Interviewer: A tyrosine flanked by acidic residues marks one loop of our target, a DUF4329 domain-containing protein from Rhodobacterales. An 84-residue minibinder is modelled against that site.

The target sequence is: MRSILALLLVLAHPALAQHKKPEHAAAYYALREIQQRSVEESREYCGFIGYDSAGVLRTTPASPGTLASCTIKPAPRDWTVVASYHSHGGWTEQYDDEVPSPTDMYSDINSQTNGYVGTPGGRIWFFDWQRRVAVQLCGLGCLYQDPIFTTRGSRSVRDRYAFEQLLNRFGE

The starting binder is: MSEEDAYEIVKRVLDEYGVDVSEDQIRSLARAIIRERGPGSRYKISRDVVKVIEHYLLNELGLDNPDGIVLSIAKYLYEKVKEQ

Backbone model:
């Protein structure tokens, strides 16, 4: 039973096959659940990832945010929160949503939690707050992609950024 | 992009939407945009700048659904950055 379930999950979810950490998998499923709605409504959705008192990894139900922000409802007090996740909403030509923002990363560092970001292009980012590195867990179209998304005229997006490299990308 | 450029963009968009604000409020948002952004990015507006605009419109001006205004300001800021 456990081997069959693990095999089915790997076969059905390409992002899981690339990243075998349970935390990454939890983030993928949470983001997949809200990504299309986030794109269609042009609003962020956000939540926590944590271990409950029994040591089971869980995610909170996503909170609906606004165009550019999302306030995460508190996790249950008996959880050990290890990460947050949020989506960036729909694609626009005017602003750079395909990578974590400086504020996203500062928030992760200050909270001492990892951060996961789903982008309008359907990318998933993992920010390791301790190493201060953002890694693209899966690329374009891994999540539902905004139908109007295009890379035309956009800055290239690397697979990995050190924190300082992302600050530099935004002129900070 | 200068604070004065941001001031003119903010003023233009708020006037277009009929939002009645003081010159001090326009200047305050323009300063917040420049402080968050800095003048040197060559491509797109940072999402953090969009957050600053949204926060100000919602919380300092008390607007109920500012999405159109936020996107309009972002559009003009983006076009201004491309000129540079």
């Amino acid at each position: 039973m456990r081997s069959i379930l693990a095999l089915l999950l790997v076969l059905a979810h390409p992002a899981l096959a690339q990243h075998k950490k349970p935390e990454h998998a939890a983030a993928y499923y949470a983001l997949r659940e809200i990504q299309q709605r986030s794109v269609e409504e042009s609003r962020e959705y956000c939540g926590f990832i944590g271990y409950d008192s029994a040591g089971v990894l869980r995610t909170t139900p996503a909170s609906p945010g606004t165009l550019a922000s999302c306030t995460i409802k508190p996790a249950p007090r008996d959880w050990t929160v290890v990460a947050s996740y949020h989506s960036h909403g729909g694609w626009t030509e005017q602003y750079d949503d395909e990578v974590p923002s400086p504020t996203d990363m500062y928030s992760d560092i200050n909270s001492q939690t990892n951060g996961y970001v789903g982008t309008p292009g359907g990318r998933i980012w993992f920010f390791d707050w301790q190493r201060r590195v953002a890694v693209q867990l899966c690329g374009l179209g891994c999540l539902y992609q905004d139908p109007i998304f295009t890379t035309r005229g956009s800055r290239s997006v690397r697979d990995r950024y050190a924190f300082e490299q992302l600050l530099n990308r935004f002129g900070e | 992009m200068s604070e004065e450029d941001a001031y003119e963009i903010v003023k233009r968009v708020l006037d277009e939407y009929g939002v009645d604000v003081s010159e001090d409020q326009i200047r305050s948002l323009a300063r917040a945009i420049i402080r968050e952004r800095g003048p040197g990015s060559r491509y797109k507006i940072s999402r953090d700048v969009v957050k600053v605009i949204e926060h100000y419109l919602l919380n300092e001006l008390g607007l109920d659904n500012p999405d159109g205004i936020v996107l309009s300001i972002a559009k003009y800021l983006y076009e201004k950055v491309k000129e540079q």

Designer: All structures and outcomes here are model predictions, untested by experiment. Mutations are always in the binder, and the partners they contact belong to the target. Each design is compared with the best so far, the working design.

Interviewer: Take isoleucine 45 to tyrosine with aspartate 48 to leucine. Ile45, in a loop, pairs its backbone with Gln94 and Asp96 and rests on Tyr95. Asp48, in helix 3, hydrogen-bonds to Ser101 and Thr103. Do these mutations reduce predicted affinity?

Designer: Yes, sharply, and no reliable binding pose emerges. Leucine cannot make aspartate's side-chain hydrogen bonds, and tyrosine may crowd the loop, but either could be responsible. The starting design stays.

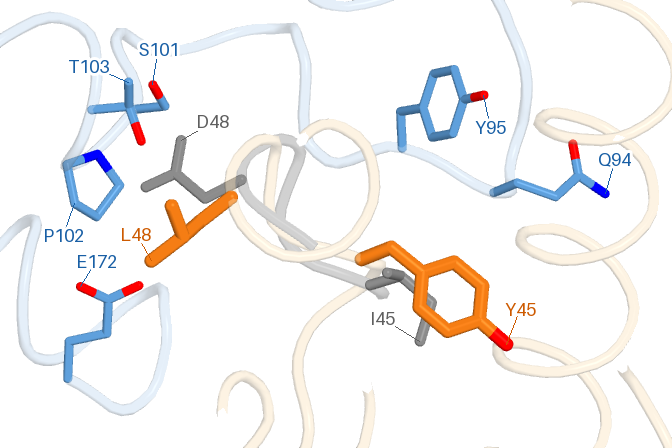
Isoleucine 45 to tyrosine and aspartate 48 to leucine near Tyr95, Ser101 and Thr103, with old side chains gray, new ones orange and target residues blue. Only one of the repeated predictions is pictured each time, with dashes for its possible hydrogen bonds; only those that persist from model to model count as bonds in the text.

Interviewer: Judge alanine 32 to leucine with glutamate 54 to histidine. Ala32, in helix 2, has no steady partner, while Glu54, in helix 3, hydrogen-bonds to Thr66 and the backbone of Leu67 and Ala68. Does modelled binding drop?

Designer: Yes, it drops, so neither is kept. Leu32 finds no partner either, and His54 leans on Thr66 without those hydrogen bonds. That stretch of target backbone probably prefers a carboxylate, which can accept several at once.

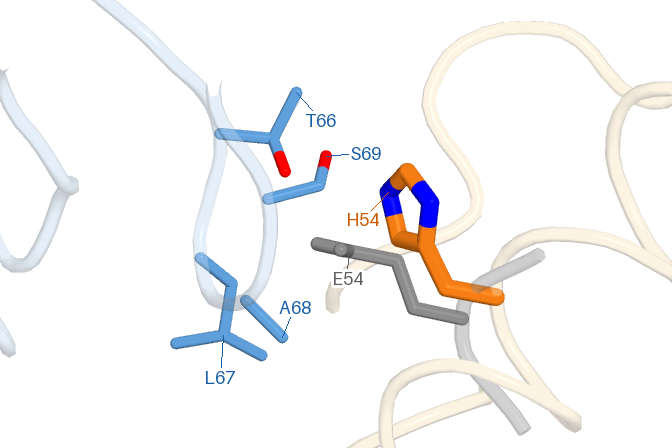
Glutamate 54 to histidine beside target Thr66, Leu67 and Ala68.

Interviewer: Consider isoleucine 45 to phenylalanine, arginine 47 to tyrosine and aspartate 67 to methionine. Ile45 touches Tyr95; Arg47, in helix 3, forms salt bridges with Glu44 and Asp97; Asp67, in helix 4, touches Leu67. Is stronger binding predicted?

Designer: No, it weakens greatly, and the binder cannot be placed with confidence. Removing the positive charge between two target carboxylates is a plausible cause, though nothing isolates it.

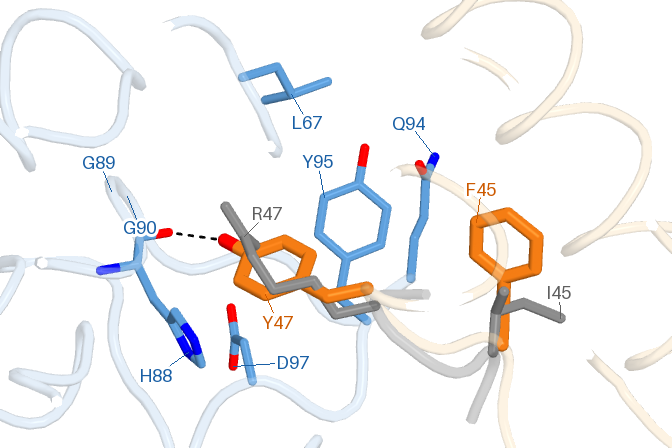
Arginine 47 to tyrosine and isoleucine 45 to phenylalanine near target His88, Tyr95 and Asp97.

Interviewer: What about isoleucine 45 to glutamine with aspartate 48 to glutamine, replacing the residues against Tyr95 and Thr103? Does that reduce computed affinity?

Designer: Yes, severely, leaving no dependable pose. Polarity alone does not rescue this pair of positions. Ile45's hydrophobic contact, Asp48's short reach, or both may matter.

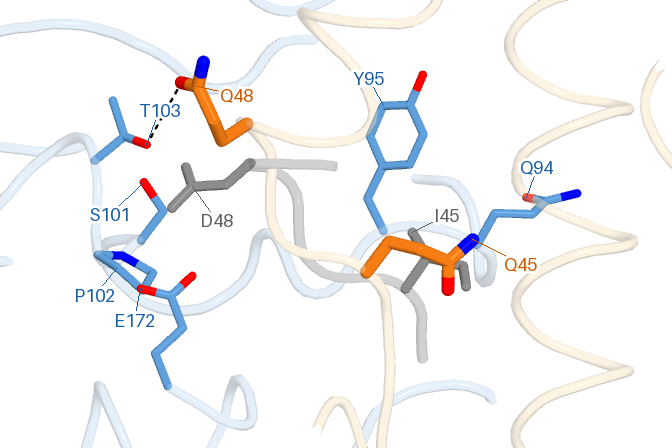
Isoleucine 45 to glutamine and aspartate 48 to glutamine near target Tyr95, Ser101 and Thr103.

Interviewer: Judge valine 70 to isoleucine with tyrosine 78 to arginine, both in helix 4. Val70 touches Leu67, and Tyr78 hydrogen-bonds to Glu93 and lies against Gln94. Does predicted binding drop?

Designer: No, it climbs, and this becomes the working design. Ile70 still meets Leu67, while Arg78 bonds to the Glu93 backbone and touches Gln94. Binder Arg47 also gains contact with Tyr95. Isoleucine may fill the space better, or a flexible polar side chain may suit the acidic loop better than a ring.

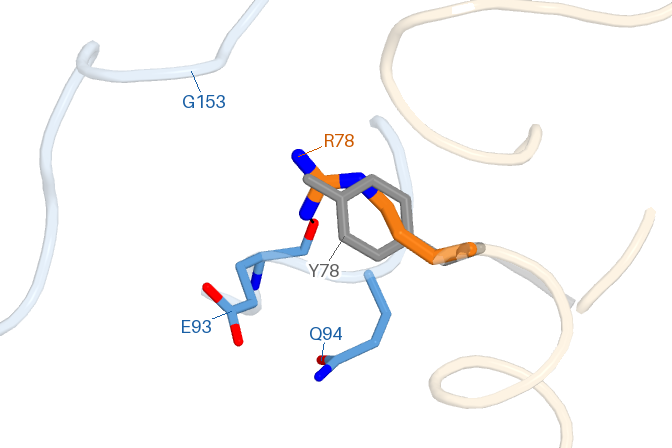
Tyrosine 78 to arginine beside target Glu93 and Gln94.

Interviewer: Now arginine 78 to asparagine, changing that contact with Glu93 and Gln94, and valine 81 to leucine, at a helix 4 position with no steady partner. Does this bring stronger modelled binding?

Designer: Yes, stronger binding is predicted, and both carry forward. Asn78 hydrogen-bonds to the backbone and side chain of Gln94. Binder Lys75 gains a bond to Gln94 as Ile45 loses one. The short amide seems well matched there, although Leu81, still without a partner, could help indirectly.

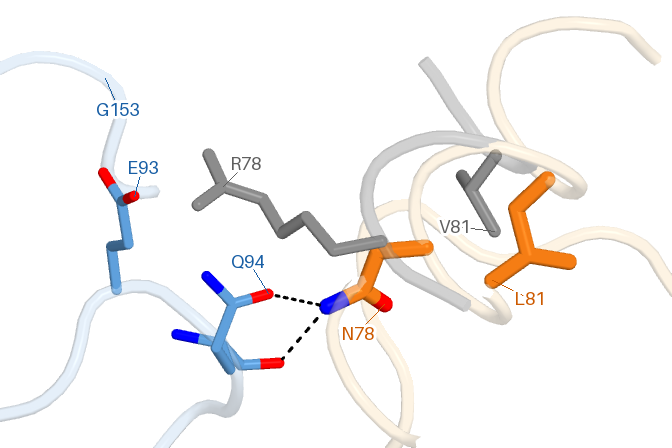
Arginine 78 to asparagine and valine 81 to leucine, with target Glu93 and Gln94.

Interviewer: Take tyrosine 43 to aspartate, arginine 47 to histidine and asparagine 78 to serine. Loop residue Tyr43 lies against Ser154 and Arg155, Arg47 bridges Glu44 and Asp97, and Asn78 holds Gln94. Do they reduce expected affinity?

Designer: Yes, by a wide margin. His47 hydrogen-bonds to both acids, but the salt bridges are gone. Asp43 only grazes Arg155, and Ser78 keeps just the bond to Gln94's backbone. A mostly neutral histidine probably compensates those acids poorly, though all three losses may contribute.

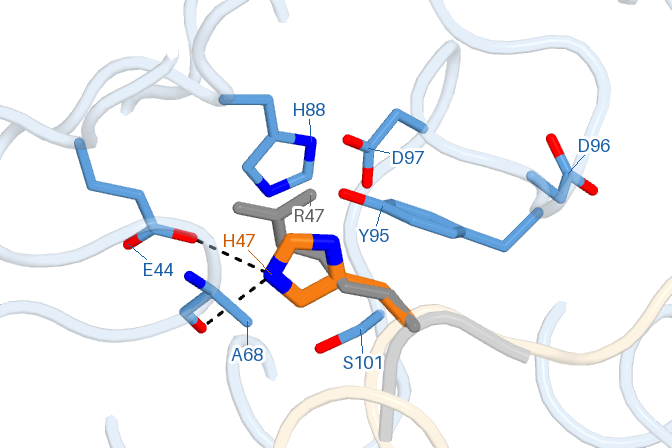
Arginine 47 to histidine among target Glu44, Tyr95 and Asp97.

Interviewer: Judge arginine 47 to threonine with glutamate 54 to arginine. Arg47 makes those salt bridges, and Glu54 bonds along Thr66 to Ser69. Does computed binding fall?

Designer: Yes, steeply, with no trustworthy pose. Threonine is short and uncharged, and arginine's side chain donates hydrogen bonds where glutamate's accepts them, so two anchors are probably disturbed together.

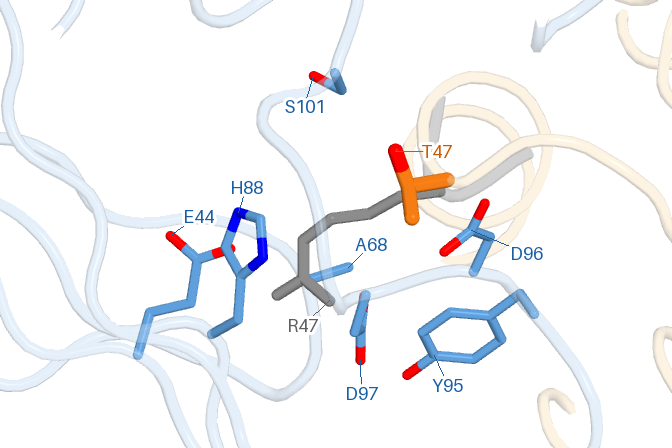
Arginine 47 to threonine, laid onto the earlier design's pose, near target Glu44 and Asp97.

Interviewer: Consider aspartate 48 to proline and asparagine 78 to glutamate. Asp48 bonds to Ser101 and Thr103, and Asn78 to Gln94. Does predicted binding strengthen?

Designer: No, it is far weaker, and the binder's placement is uncertain. Proline offers no side-chain hydrogen bonds and may distort helix 3, while glutamate brings negative charge toward an already acidic loop.

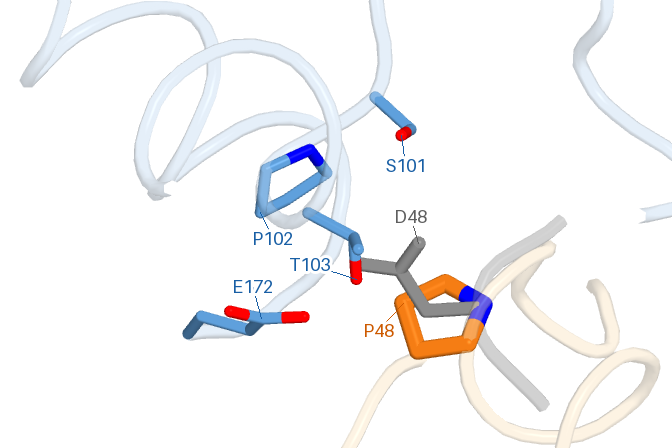
Aspartate 48 to proline beside target Ser101 and Thr103.

Interviewer: Next come glutamate 54 to aspartate, histidine 55 to asparagine and aspartate 67 to asparagine. Glu54 bonds along Thr66 to Ser69, neighbouring His55 has no steady partner, and Asp67 touches Leu67. Do they reduce modelled affinity?

Designer: No, they raise it, and all three join the working design. Asp54 keeps the bonds to Thr66, Leu67 and Ala68, Asn55 brushes Ser69, and Asn67 adds a bond to the Ser42 backbone. Binder Leu58 now reaches Thr66. The shorter acid may let the helix sit closer, and asparagine can donate a hydrogen bond where aspartate cannot, but the credit cannot be divided.

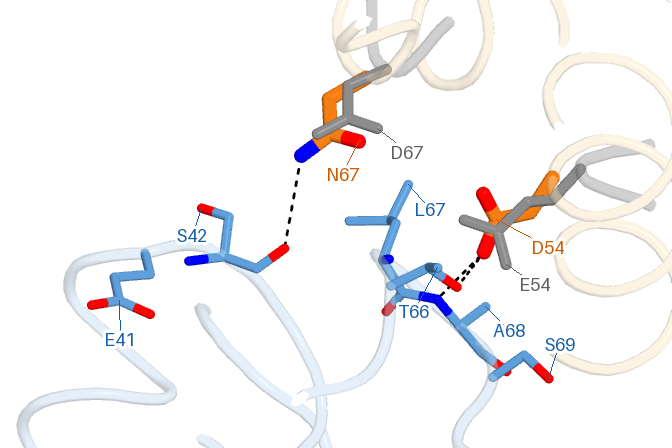
Glutamate 54 to aspartate and aspartate 67 to asparagine near target Ser42, Thr66 and Leu67.

Interviewer: Judge aspartate 54 to glutamate with asparagine 78 to tyrosine. Both restore starting residues, replacing those bonded to the Thr66 stretch and Gln94. Does expected binding drop?

Designer: Yes, heavily. Glu54 bonds along Thr66 to Ser69 again, and Tyr78 trades the Gln94 hydrogen bonds for one to Glu93. Binder Arg47 loses contact with Ala68 and Tyr95, and Leu58 with Thr66. Larger residues may hold the helices off the target, though the contacts hardly explain so large a fall.

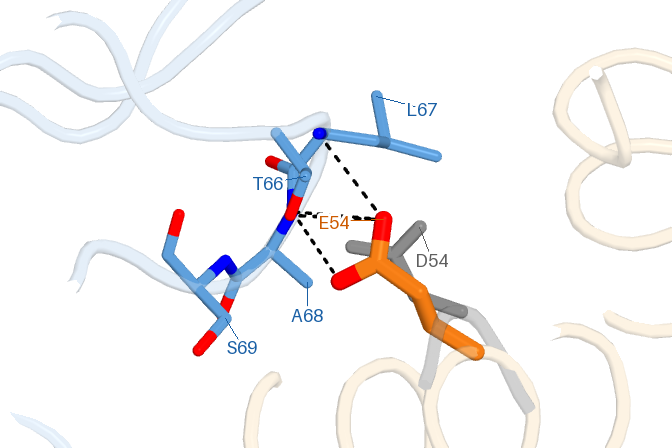
Aspartate 54 to glutamate beside target Thr66, Ala68 and Ser69.

Interviewer: Take aspartate 48 to lysine, isoleucine 70 to tyrosine and lysine 75 to methionine. Asp48 bonds to Ser101 and Thr103 but sits near the like-charged Glu172. Ile70 touches Leu67, and Lys75 touches Gln94. Is stronger binding computed?

Designer: No, it weakens drastically, without a credible pose. Any attraction between lysine and Glu172 seems outweighed, perhaps by losing aspartate's hydrogen bonds or by the two helix 4 mutations.

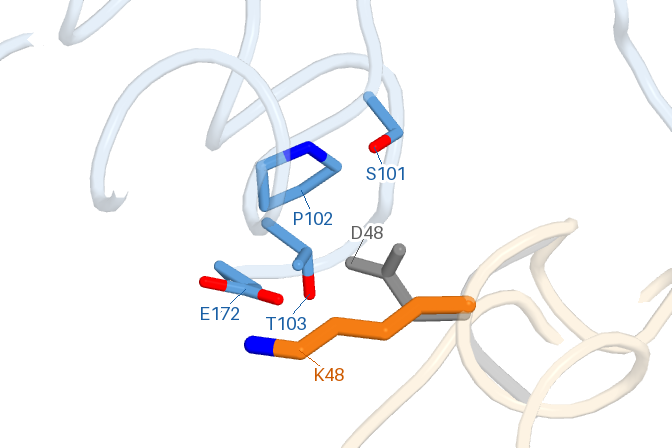
Aspartate 48 to lysine, laid onto the earlier design's pose, near target Thr103 and Glu172.

Interviewer: What about serine 46 to methionine, lysine 51 to methionine and leucine 71 to tyrosine? Loop residue Ser46 skims Tyr95 and Phe170, Lys51 in helix 3 bonds to the Ala68 backbone, and Leu71 in helix 4 touches Thr92. Do they reduce predicted affinity?

Designer: Yes, greatly. With no reliable pose, contacts cannot explain it. Added bulk at 46 or 71 and the loss of lysine's hydrogen bond are all candidates.

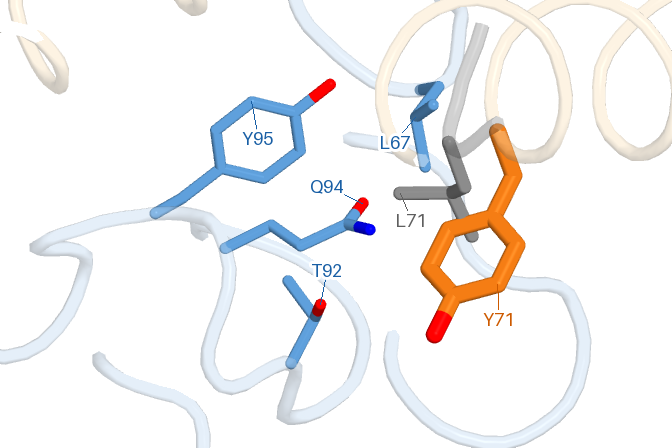
Leucine 71 to tyrosine near target Leu67, Thr92 and Tyr95.

Interviewer: Judge lysine 44 to arginine, valine 50 to arginine and lysine 75 to arginine. Loop residue Lys44 bonds to the Glu93 backbone, Val50 in helix 3 rests on Tyr95, and Lys75 on Gln94. Does modelled binding drop?

Designer: Yes, it plunges, and no convincing complex forms. An acidic target need not welcome positive charge everywhere. I suspect the long, charged replacement for valine against Tyr95, since the other mutations are conservative, but it is not isolated.

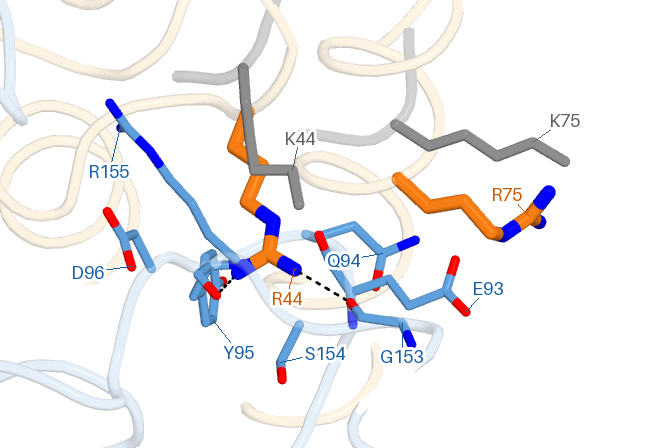
Lysine 44 to arginine and lysine 75 to arginine near target Glu93, Gln94 and Tyr95.

Interviewer: Consider asparagine 55 to glutamine and isoleucine 70 to tyrosine. Asn55 lightly touches Ser69, and Ile70 sits against Leu67. Do they bring stronger predicted binding?

Designer: No, much weaker. Gln55 gains a hydrogen bond to Ser69, and Tyr70 still meets Leu67. However, binder Asn67 loses Ser42, Leu58 loses Thr66, and Lys51 loses Thr103. The bulky ring may be prying neighbouring contacts apart.

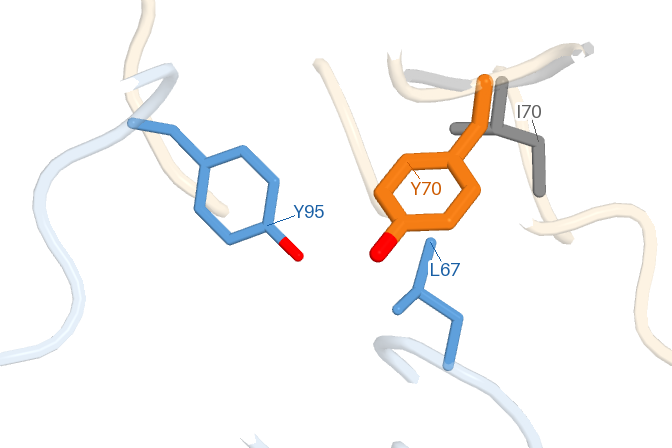
Isoleucine 70 to tyrosine beside target Leu67 and Tyr95.

Interviewer: Take glycine 40 to leucine with aspartate 48 to asparagine. Gly40, in a loop, pairs its backbone with Gly171, and Asp48 bonds to Ser101 and Thr103. Do they reduce computed affinity?

Designer: Yes, they reduce it, so neither is kept. Leu40 touches Phe170 but lacks the backbone bond. Asn48 bonds to Thr103 and Glu172, losing Ser101 and the Thr103 backbone. Aspartate's network may be worth the nearby repulsion, though losing glycine could also be the cost.

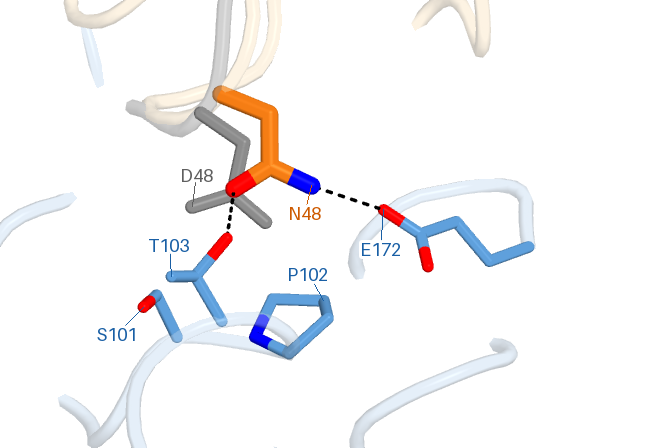
Aspartate 48 to asparagine near target Ser101, Thr103 and Glu172.

Interviewer: Which design comes out best overall?

Designer: The one carrying Asp54, Asn55, Asn67, Ile70, Asn78 and Leu81. It is predicted to bind far better than the start, with a confidently modelled interface.

Its sequence is: MSEEDAYEIVKRVLDEYGVDVSEDQIRSLARAIIRERGPGSRYKISRDVVKVIDNYLLNELGLDNPNGIILSIAKYLNEKLKEQ

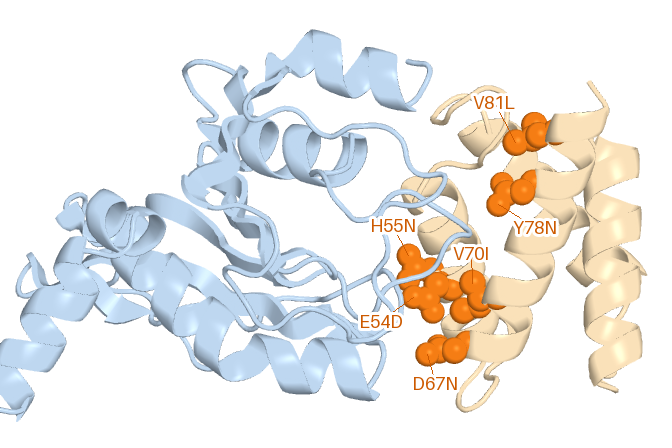
The whole final complex, with the target pale blue, the binder pale orange and side chains that differ from the start as orange spheres.

Interviewer: So what does this target want from a binder?

Designer: The predictions favor arginine at 47 to pair with target Glu44 and Asp97, and aspartate at 48 to bond with Ser101 and Thr103. They also favor a short acid at 54 for the Thr66 to Ala68 stretch, lysine at 51 for the Ala68 backbone, and small amides at 67 and 78 for Ser42 and Gln94. Compact hydrophobic side chains suit 50 and 70, against Tyr95 and Leu67.

Because the mutations come in groups, each preference is an inference. Still, every design that replaces binder Arg47 or Asp48 is predicted to do worse. The predictions also argue against aromatic rings at 45, 70, 71 or 78, and against adding positive charge at 48, 50 or 54 simply because the target is acidic.